The target was a polyketide cyclase / dehydrase and lipid transport protein from Actinomycetota, possibly a single domain of it.

Target sequence: MSTIQVADQTFVAAQPVRVGAAVAAPNRWRQWWPDLSLEVREDRAEQGIRWAVSGALTGTMEVWLEPALDGVILHYFLHAEPTGAFDSRKVLELNRIRRVAGKKMSFEIKGELEAGRKPGEPVG

Starting nanobody, numbered sequentially along the chain: QVQLVESGGGLVQAGGSLRLSCGASGTIVSLNNMGWYRQASGKQRELVASILIQGETIYADSVKGRFTISRDNAKNTVYLQMNSLKPEDTAVYYCKALRYLSGGIEEYWGQGTQVTVSS

Predicted structure:
């Protein structure tokens, strides 16, 4: 059991390949996770991506894309330990901060890929 | 091993209502999302409704406004309230659950429950 355990889900009305490409763009990772260093362990394209995590945390991070309806359910997972000393009384807050960061990434992708789409219009 | 058991299916007149239940048993540590799928004779299985880990719900367009998914986390049970049923809702309804821990994603499916809507 990791000290940091995040599992979150966001529906994105877009084709899996487009969502996968957006998550896998390395120039965006520093914006979403400025205190982490990410090494790609497996790039699964339209199925998602897995990273080894270092920096402020040590562990693993993953996006898994589950096809659903006219888009995907974007699953975000983070299993990690804080690197170095940390205040164990703050464990719940640390988990919340990381859950919020993952949700912000997911909503940014959702907003970009769903932009300009009208009700009932096919996903791009 | 997680087992999913559906109940609540049956024969109903068009315009009627049914409530499906799906209980999860076995070692249940963290189910990420639970949902309902259906498969009509000769067709591919399709998602009807899903409830995500944070409580967000998604529905197929064909059932929006008529079906409501809900979850009782204490019982690891998901429900599908089906109102204003139409003959085209006739199908076998399957419960699905996902579990994710370090090392992978596990999918669990129930055996299915028949829903038949007569005109």
């Amino acid at each position: 059991m990791s000290t940091i355990q995040v599992a979150d889900q966001t529906f994105v009305a877009a084709q899996p390949v487009r969502v996968g490409a957006a998550v896998a763009a390395p120039n965006r990772w520093r914006q979403w996770w400025p205190d982490l260093s990410l090494e790609v362990r497996e790039d699964r394209a339209e199925q998602g991506i897995r990273w080894a995590v270092s920096g402020a945390l040590t562990g693993t991070m993953e996006v898994w894309l589950e096809p659903a309806l006219d888009g995907v359910i974007l699953h975000y997972f983070l299993h990690a330990e804080p690197t170095g000393a940390f205040d164990s009384r703050k464990v719940l807050e640390l988990n919340r901060i990381r859950r919020v960061a993952g949700k912000k990434m997911s909503f940014e992708i959702k907003g970009e890929l769903e932009a300009g789409r009208k009700p009932g219009e096919p996903v791009g | 091993q997680v087992q999913l058991v559906e109940s609540g299916g049956g024969l109903v007149q068009a315009g009627g209502s049914l409530r499906l239940s799906c209980g999860a048993s076995g070692t249940i540590v963290s189910l990420n999302n639970m949902g309902w799928y259906r498969q009509a004779s000769g067709k591919q299985r399709e998602l009807v409704a899903s409830i995500l880990i944070q409580g967000e719900t998604i529905y197929a367009d064909s059932v929006k406004g008529r079906f409501t998914i809900s979850r009782d986390n204490a019982k690891n049970t998901v429900y599908l309230q089906m109102n204003s049923l139409k003959p085209e809702d006739t199908a076998v309804y399957y419960c699905k659950a996902l579990r994710y821990l370090s090392g992978g994603i596990e999918e669990y499916w129930g055996q299915g429950t028949q829903v038949t809507v007569s005109s």

All structures and binding changes below were computed by structure prediction, not measured.

Trial 1 made Y100W in the binder's CDR3, which was predicted to leave binding about level with the starting template. Y100 had rested against target F77 and H79. Tryptophan kept both contacts, reached target E62 and hydrogen-bonded to H79, but the additions brought no clear benefit, so the template stayed.

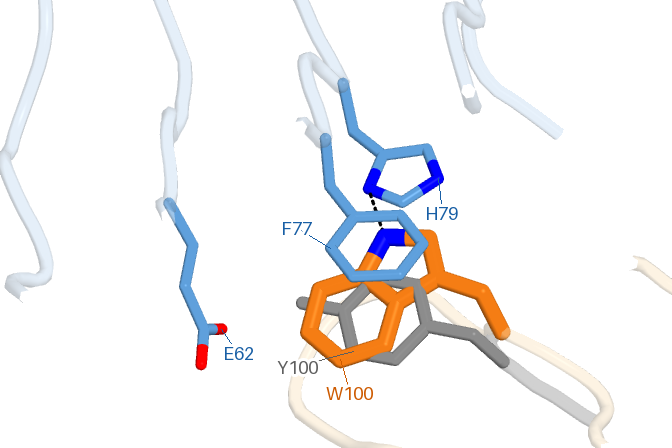
Y100W near target E62, F77 and H79, with the old side chain gray, the new one orange and target residues blue. Here and below, any dashes link polar atoms that lie close in one sampled model; the discussion ignores those that don't recur across predictions.

Trial 2, E56I+Y100P, greatly weakened the predicted association and was dropped. Binder E56, in CDR2, had only grazed target Q9 and F11, while Y100 had lain against F77 and H79. The variant could not be placed reliably on the target. Proline removes the aromatic ring and constrains the backbone, a plausible cause, though E56I may have contributed.

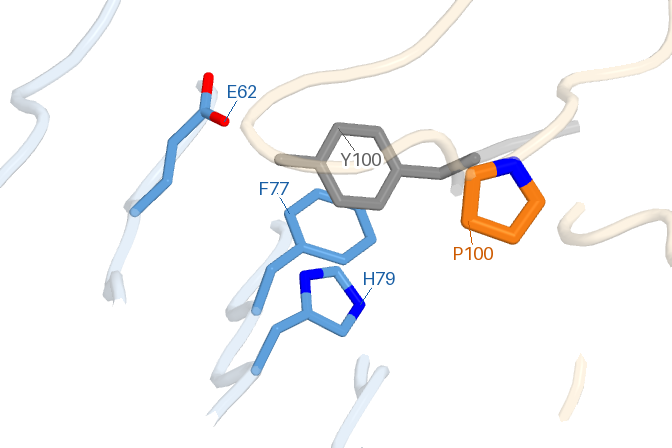
Y100P with target E62, F77 and H79.

In trial 3, the Y100I variant, predicted recognition of the target was far poorer. No dependable binding arrangement emerged, and the template was kept. This single mutation suggested that a short, branched hydrocarbon could not replace tyrosine beside target F77 and H79.

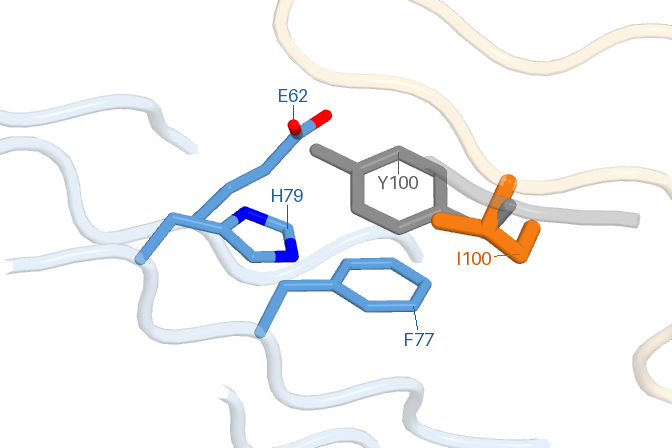
Y100I with target E62, F77 and H79.

Trial 4 tested I105W in CDR3: a probable wash for predicted binding. Isoleucine had touched target W64, and tryptophan extended that contact to H75 and F77. There was evidently room for a large ring, but no clear reward for it, so I105 stayed.

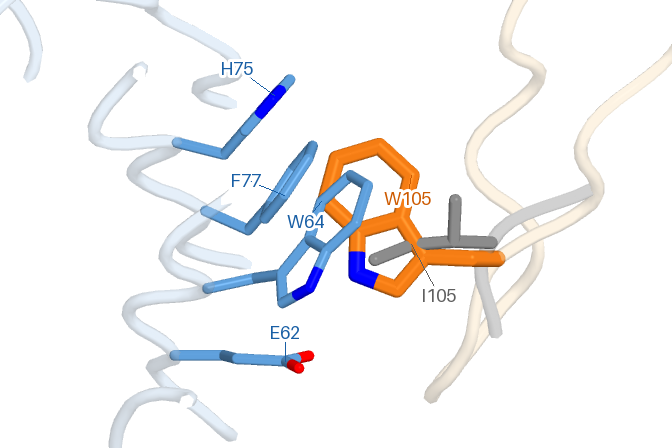
I105W with target E62, W64, H75 and F77.

Once Y100F+L101V was introduced in trial 5, the modelled interaction weakened sharply, and the pair was discarded. The position of the binder became uncertain. Binder L101 had only brushed target H79, and phenylalanine preserved the ring that had met F77 and H79. The missing hydroxyl may have mattered, although no hydrogen bond was seen for the template's Y100, and L101V could equally have been responsible.

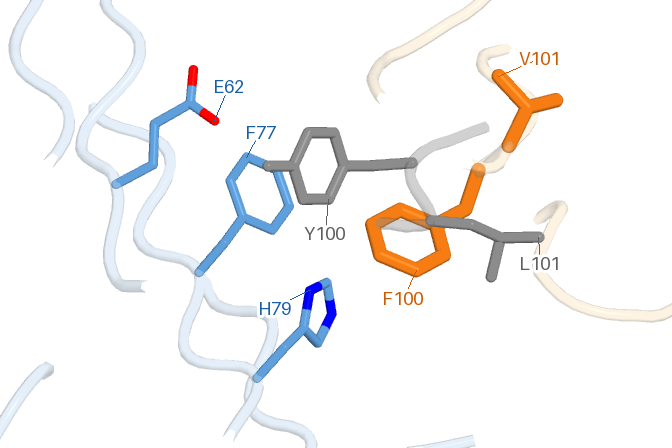
Y100F+L101V laid onto the earlier design's pose, with target E62, F77 and H79.

Against the template, I58V+Y100W in trial 6 was predicted to make a far poorer binder. It gave no trustworthy complex and was set aside. Y100W alone had been tolerated, which pointed to I58V, at least in this pairing. Binder I58, in CDR2, had filled a hydrophobic patch formed by target F11, L69 and I73, and the shorter valine may have covered it too thinly.

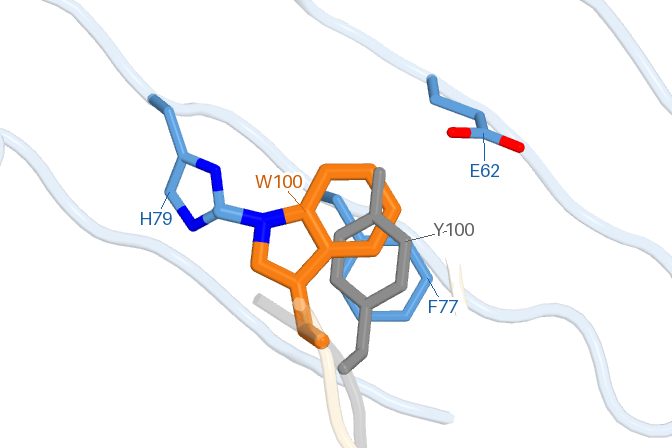
The Y100W mutation of this pair, with target E62, F77 and H79.

Trial 7, Y100R, strengthened the predicted association and became the template. Arginine lay against target F77 and H79 as tyrosine had, and binder N33 gained a hydrogen bond to target E66. Its long chain and flat guanidinium group can lie along aromatic rings, though the contacts did not clearly explain the gain. The residues accepted here so far, tyrosine, tryptophan and arginine, all combined reach, a flat group and a hydrogen-bond donor.

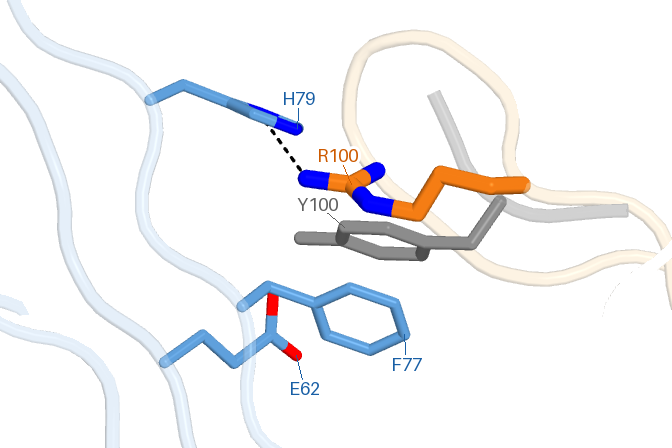
Y100R with target E62, F77 and H79.

In trial 8, the R100Y+G103W variant, predicted recognition was far better, and it became the template. Binder G103 in CDR3 had scarcely reached target R50. Tryptophan spread across target R41, R50, W51, A52 and T60 and hydrogen-bonded to the backbone of W51. The restored Y100 sat differently, exchanging target H79 for A7 and H75, keeping F77, and hydrogen-bonding to Q9 and H75.

Elsewhere, binder N32 and L101 gained backbone hydrogen bonds to target Q9 and H79 respectively, and binder Y37 replaced N33 as a partner of target E66. Because this variant differed from the starting design only by G103W, the gain over the start belonged to that mutation. The ring probably anchored the loop on a strand surface that glycine had left uncovered.

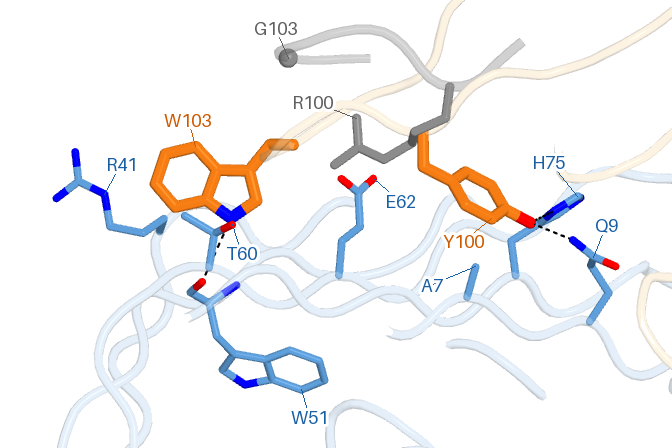
R100Y+G103W with target A7, Q9, R41, W51, T60, E62 and H75.

Trial 9 tested I58F+S102E: probably no net change in predicted binding, so the template stayed. Phenylalanine still covered target F11, L69 and I73. Glutamate, in CDR3, lost serine's close fit against target T60 but kept the backbone hydrogen bond to it. Binder N33 and S50 took over from N32 in bonding to target Q9, while binder L47 shifted from target L69 to I73 and binder L52 left I73. The patch seemed able to accommodate a larger hydrophobic residue by rearranging its partners.

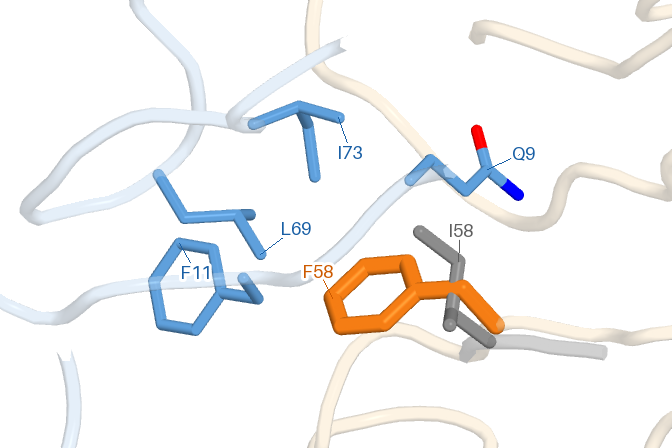
I58F with target Q9, F11, L69 and I73, the old binder laid onto the new pose.

With E56M+W103V in trial 10, the modelled interaction weakened, and the pair was not kept. Methionine made no lasting contact where glutamate had grazed target F11. Valine retained only target R50 from tryptophan's broad footprint and lost the bond to the W51 backbone. Binder I53 also left target D8, and binder L101 lost its bond to H79. The smaller residue at 103 was the likelier cause, though it was not tested alone.

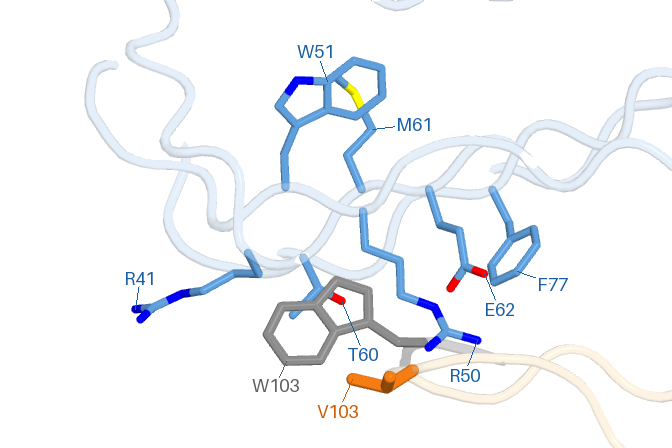
W103V with target R41, R50, W51, T60, M61, E62 and F77.

Against the template, I58L+I105P in trial 11 was predicted to give a much poorer binder and was dropped. Leucine held target F11 and I73 but missed L69, while proline held W64 but missed F77. Binder N32 lost its bond to target Q9, binder I53 left A7 and D8, and binder E107 came near the like-charged target E66. New contacts from binder Y100 to target E62 and H79 did not compensate. Either poorer coverage at 58 or a distorted CDR3 backbone could have accounted for the decline.

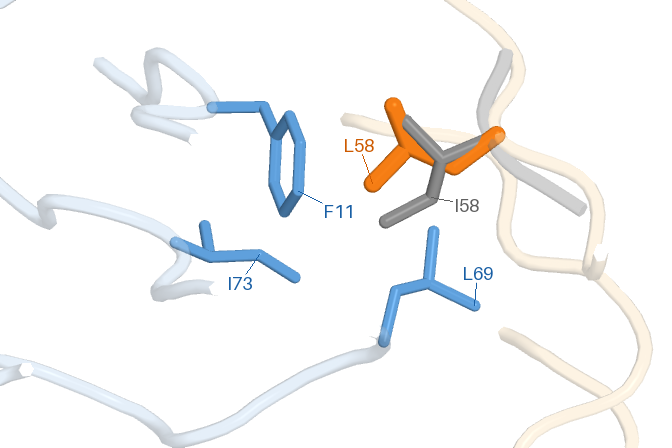
I58L with target F11, L69 and I73.

Trial 12, S102A, did not appreciably alter the predicted association, and the template stayed. Alanine kept both the contact with target T60 and the backbone hydrogen bond, and binder Q54 gained a bond to target D8. The serine hydroxyl appeared dispensable, as expected for a bond made through the main chain.

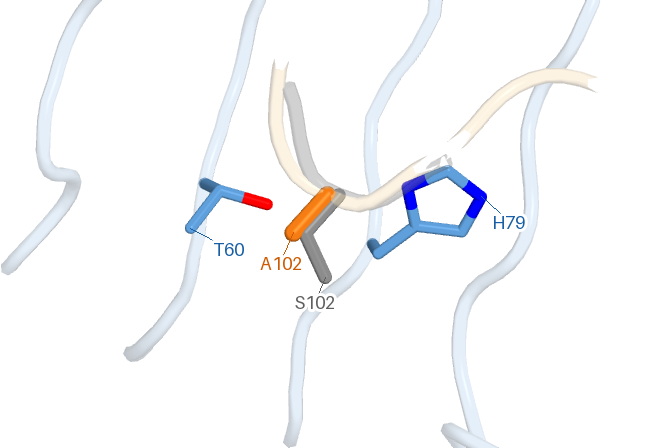
S102A with target T60 and H79.

In trial 13, the I53R+L98V variant, predicted recognition was essentially intact, and the template was again retained. Arginine in CDR2 gave up isoleucine's contacts along target A7, D8 and Q9 but preserved the backbone bond to Q9. Valine in CDR3 still touched target W64. Binder N33 gained a bond to target E66, N32 lost its bond to Q9, and binder E107 again approached E66. That approach alone therefore seemed insufficient to explain trial 11.

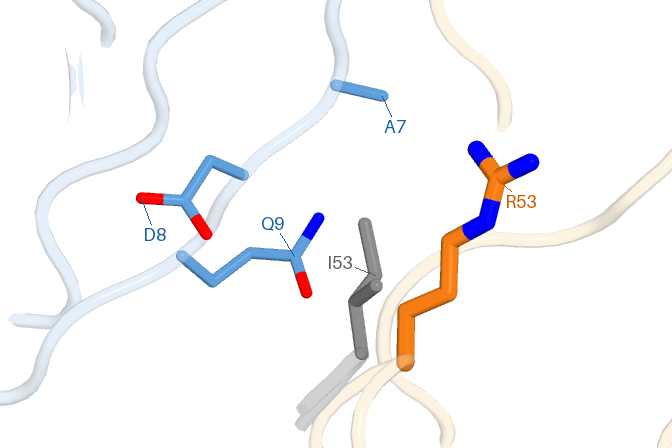
I53R with target A7, D8 and Q9.

Trial 14 tested S102D+W103G: a probable severe impairment of predicted binding, so it was discarded. Glycine had no persistent contact with the surface tryptophan had covered. Aspartate lost target T60, backbone bond included, and only skimmed H79. Binder Y100 lost target A7 and its bond to Q9, and binder N32 also released Q9. Removal of the ring fitted the lesson of trial 8, although aspartate may have added to the damage.

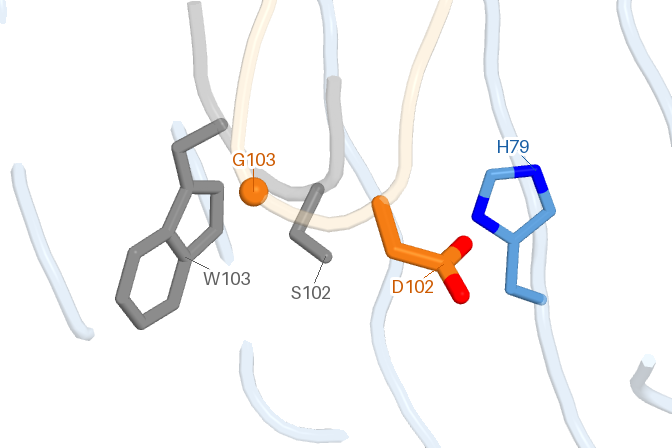
S102D+W103G with target H79, the old binder laid onto the new pose.

Once Y59S+W103Y was introduced in trial 15, the modelled interaction strengthened, and this variant became the template. Position 59 in CDR2 only brushed target L69 before and after. Tyrosine at 103 kept contact with target R41, R50, W51 and T60 and hydrogen-bonded to the backbones of both W51 and A52, while binder I53 lost target A7. The added bond in place of simple contact with A52 was a plausible source of the gain, but neither mutation was isolated.

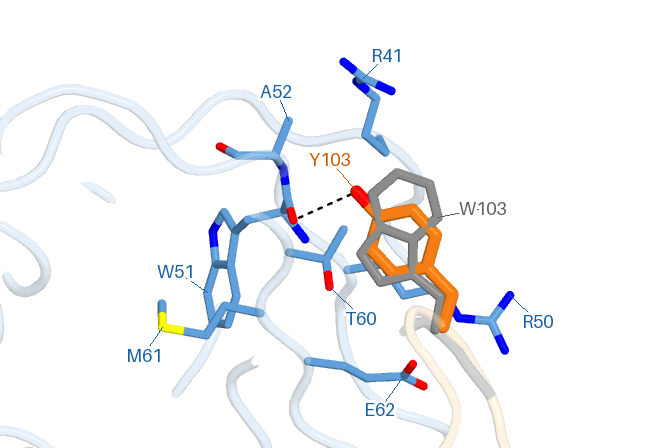
W103Y with target R41, R50, W51, A52, T60, M61 and E62.

The trial 15 design was the best overall. It differed from the start by Y59S+G103Y and was predicted to bind far better, with a confidently modelled interface.

Final sequence: QVQLVESGGGLVQAGGSLRLSCGASGTIVSLNNMGWYRQASGKQRELVASILIQGETISADSVKGRFTISRDNAKNTVYLQMNSLKPEDTAVYYCKALRYLSYGIEEYWGQGTQVTVSS

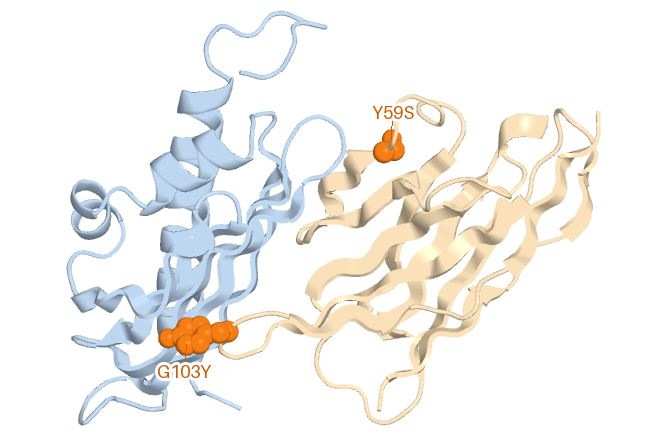
The final complex, with the target pale blue, the binder pale orange and side chains that differ from the start as orange spheres.

For this target, the predictions favored above all a large aromatic residue with a hydrogen-bond donor at binder position 103, tyrosine or tryptophan, covering target R41, R50, W51 and T60. At 100 they favored a long, flat, polar side chain. Arginine did better while 103 was glycine, and tyrosine in the final design met target A7, H75 and F77 and bonded to Q9 and H75. At 58 they favored a hydrophobic residue spanning target F11, L69 and I73, either isoleucine or possibly phenylalanine.

Around these, the modelled interface used binder L47 and L52 beside that hydrophobic patch, L98 and I105 against target W64, and a salt bridge from binder K96 to target E66, which was never varied. Backbone hydrogen bonds joined binder 32 and 53 to target Q9, and binder 101, 102 and 104 to target H79, T60 and E62 respectively. Positions 53, 98 and 102 tolerated some change, and extra bulk at 105 added nothing clear. The predictions disfavored isoleucine at 100 and, on evidence largely from paired mutations, small residues at 103, valine or leucine at 58, proline at 100 or 105, Y100F+L101V, and aspartate at 102.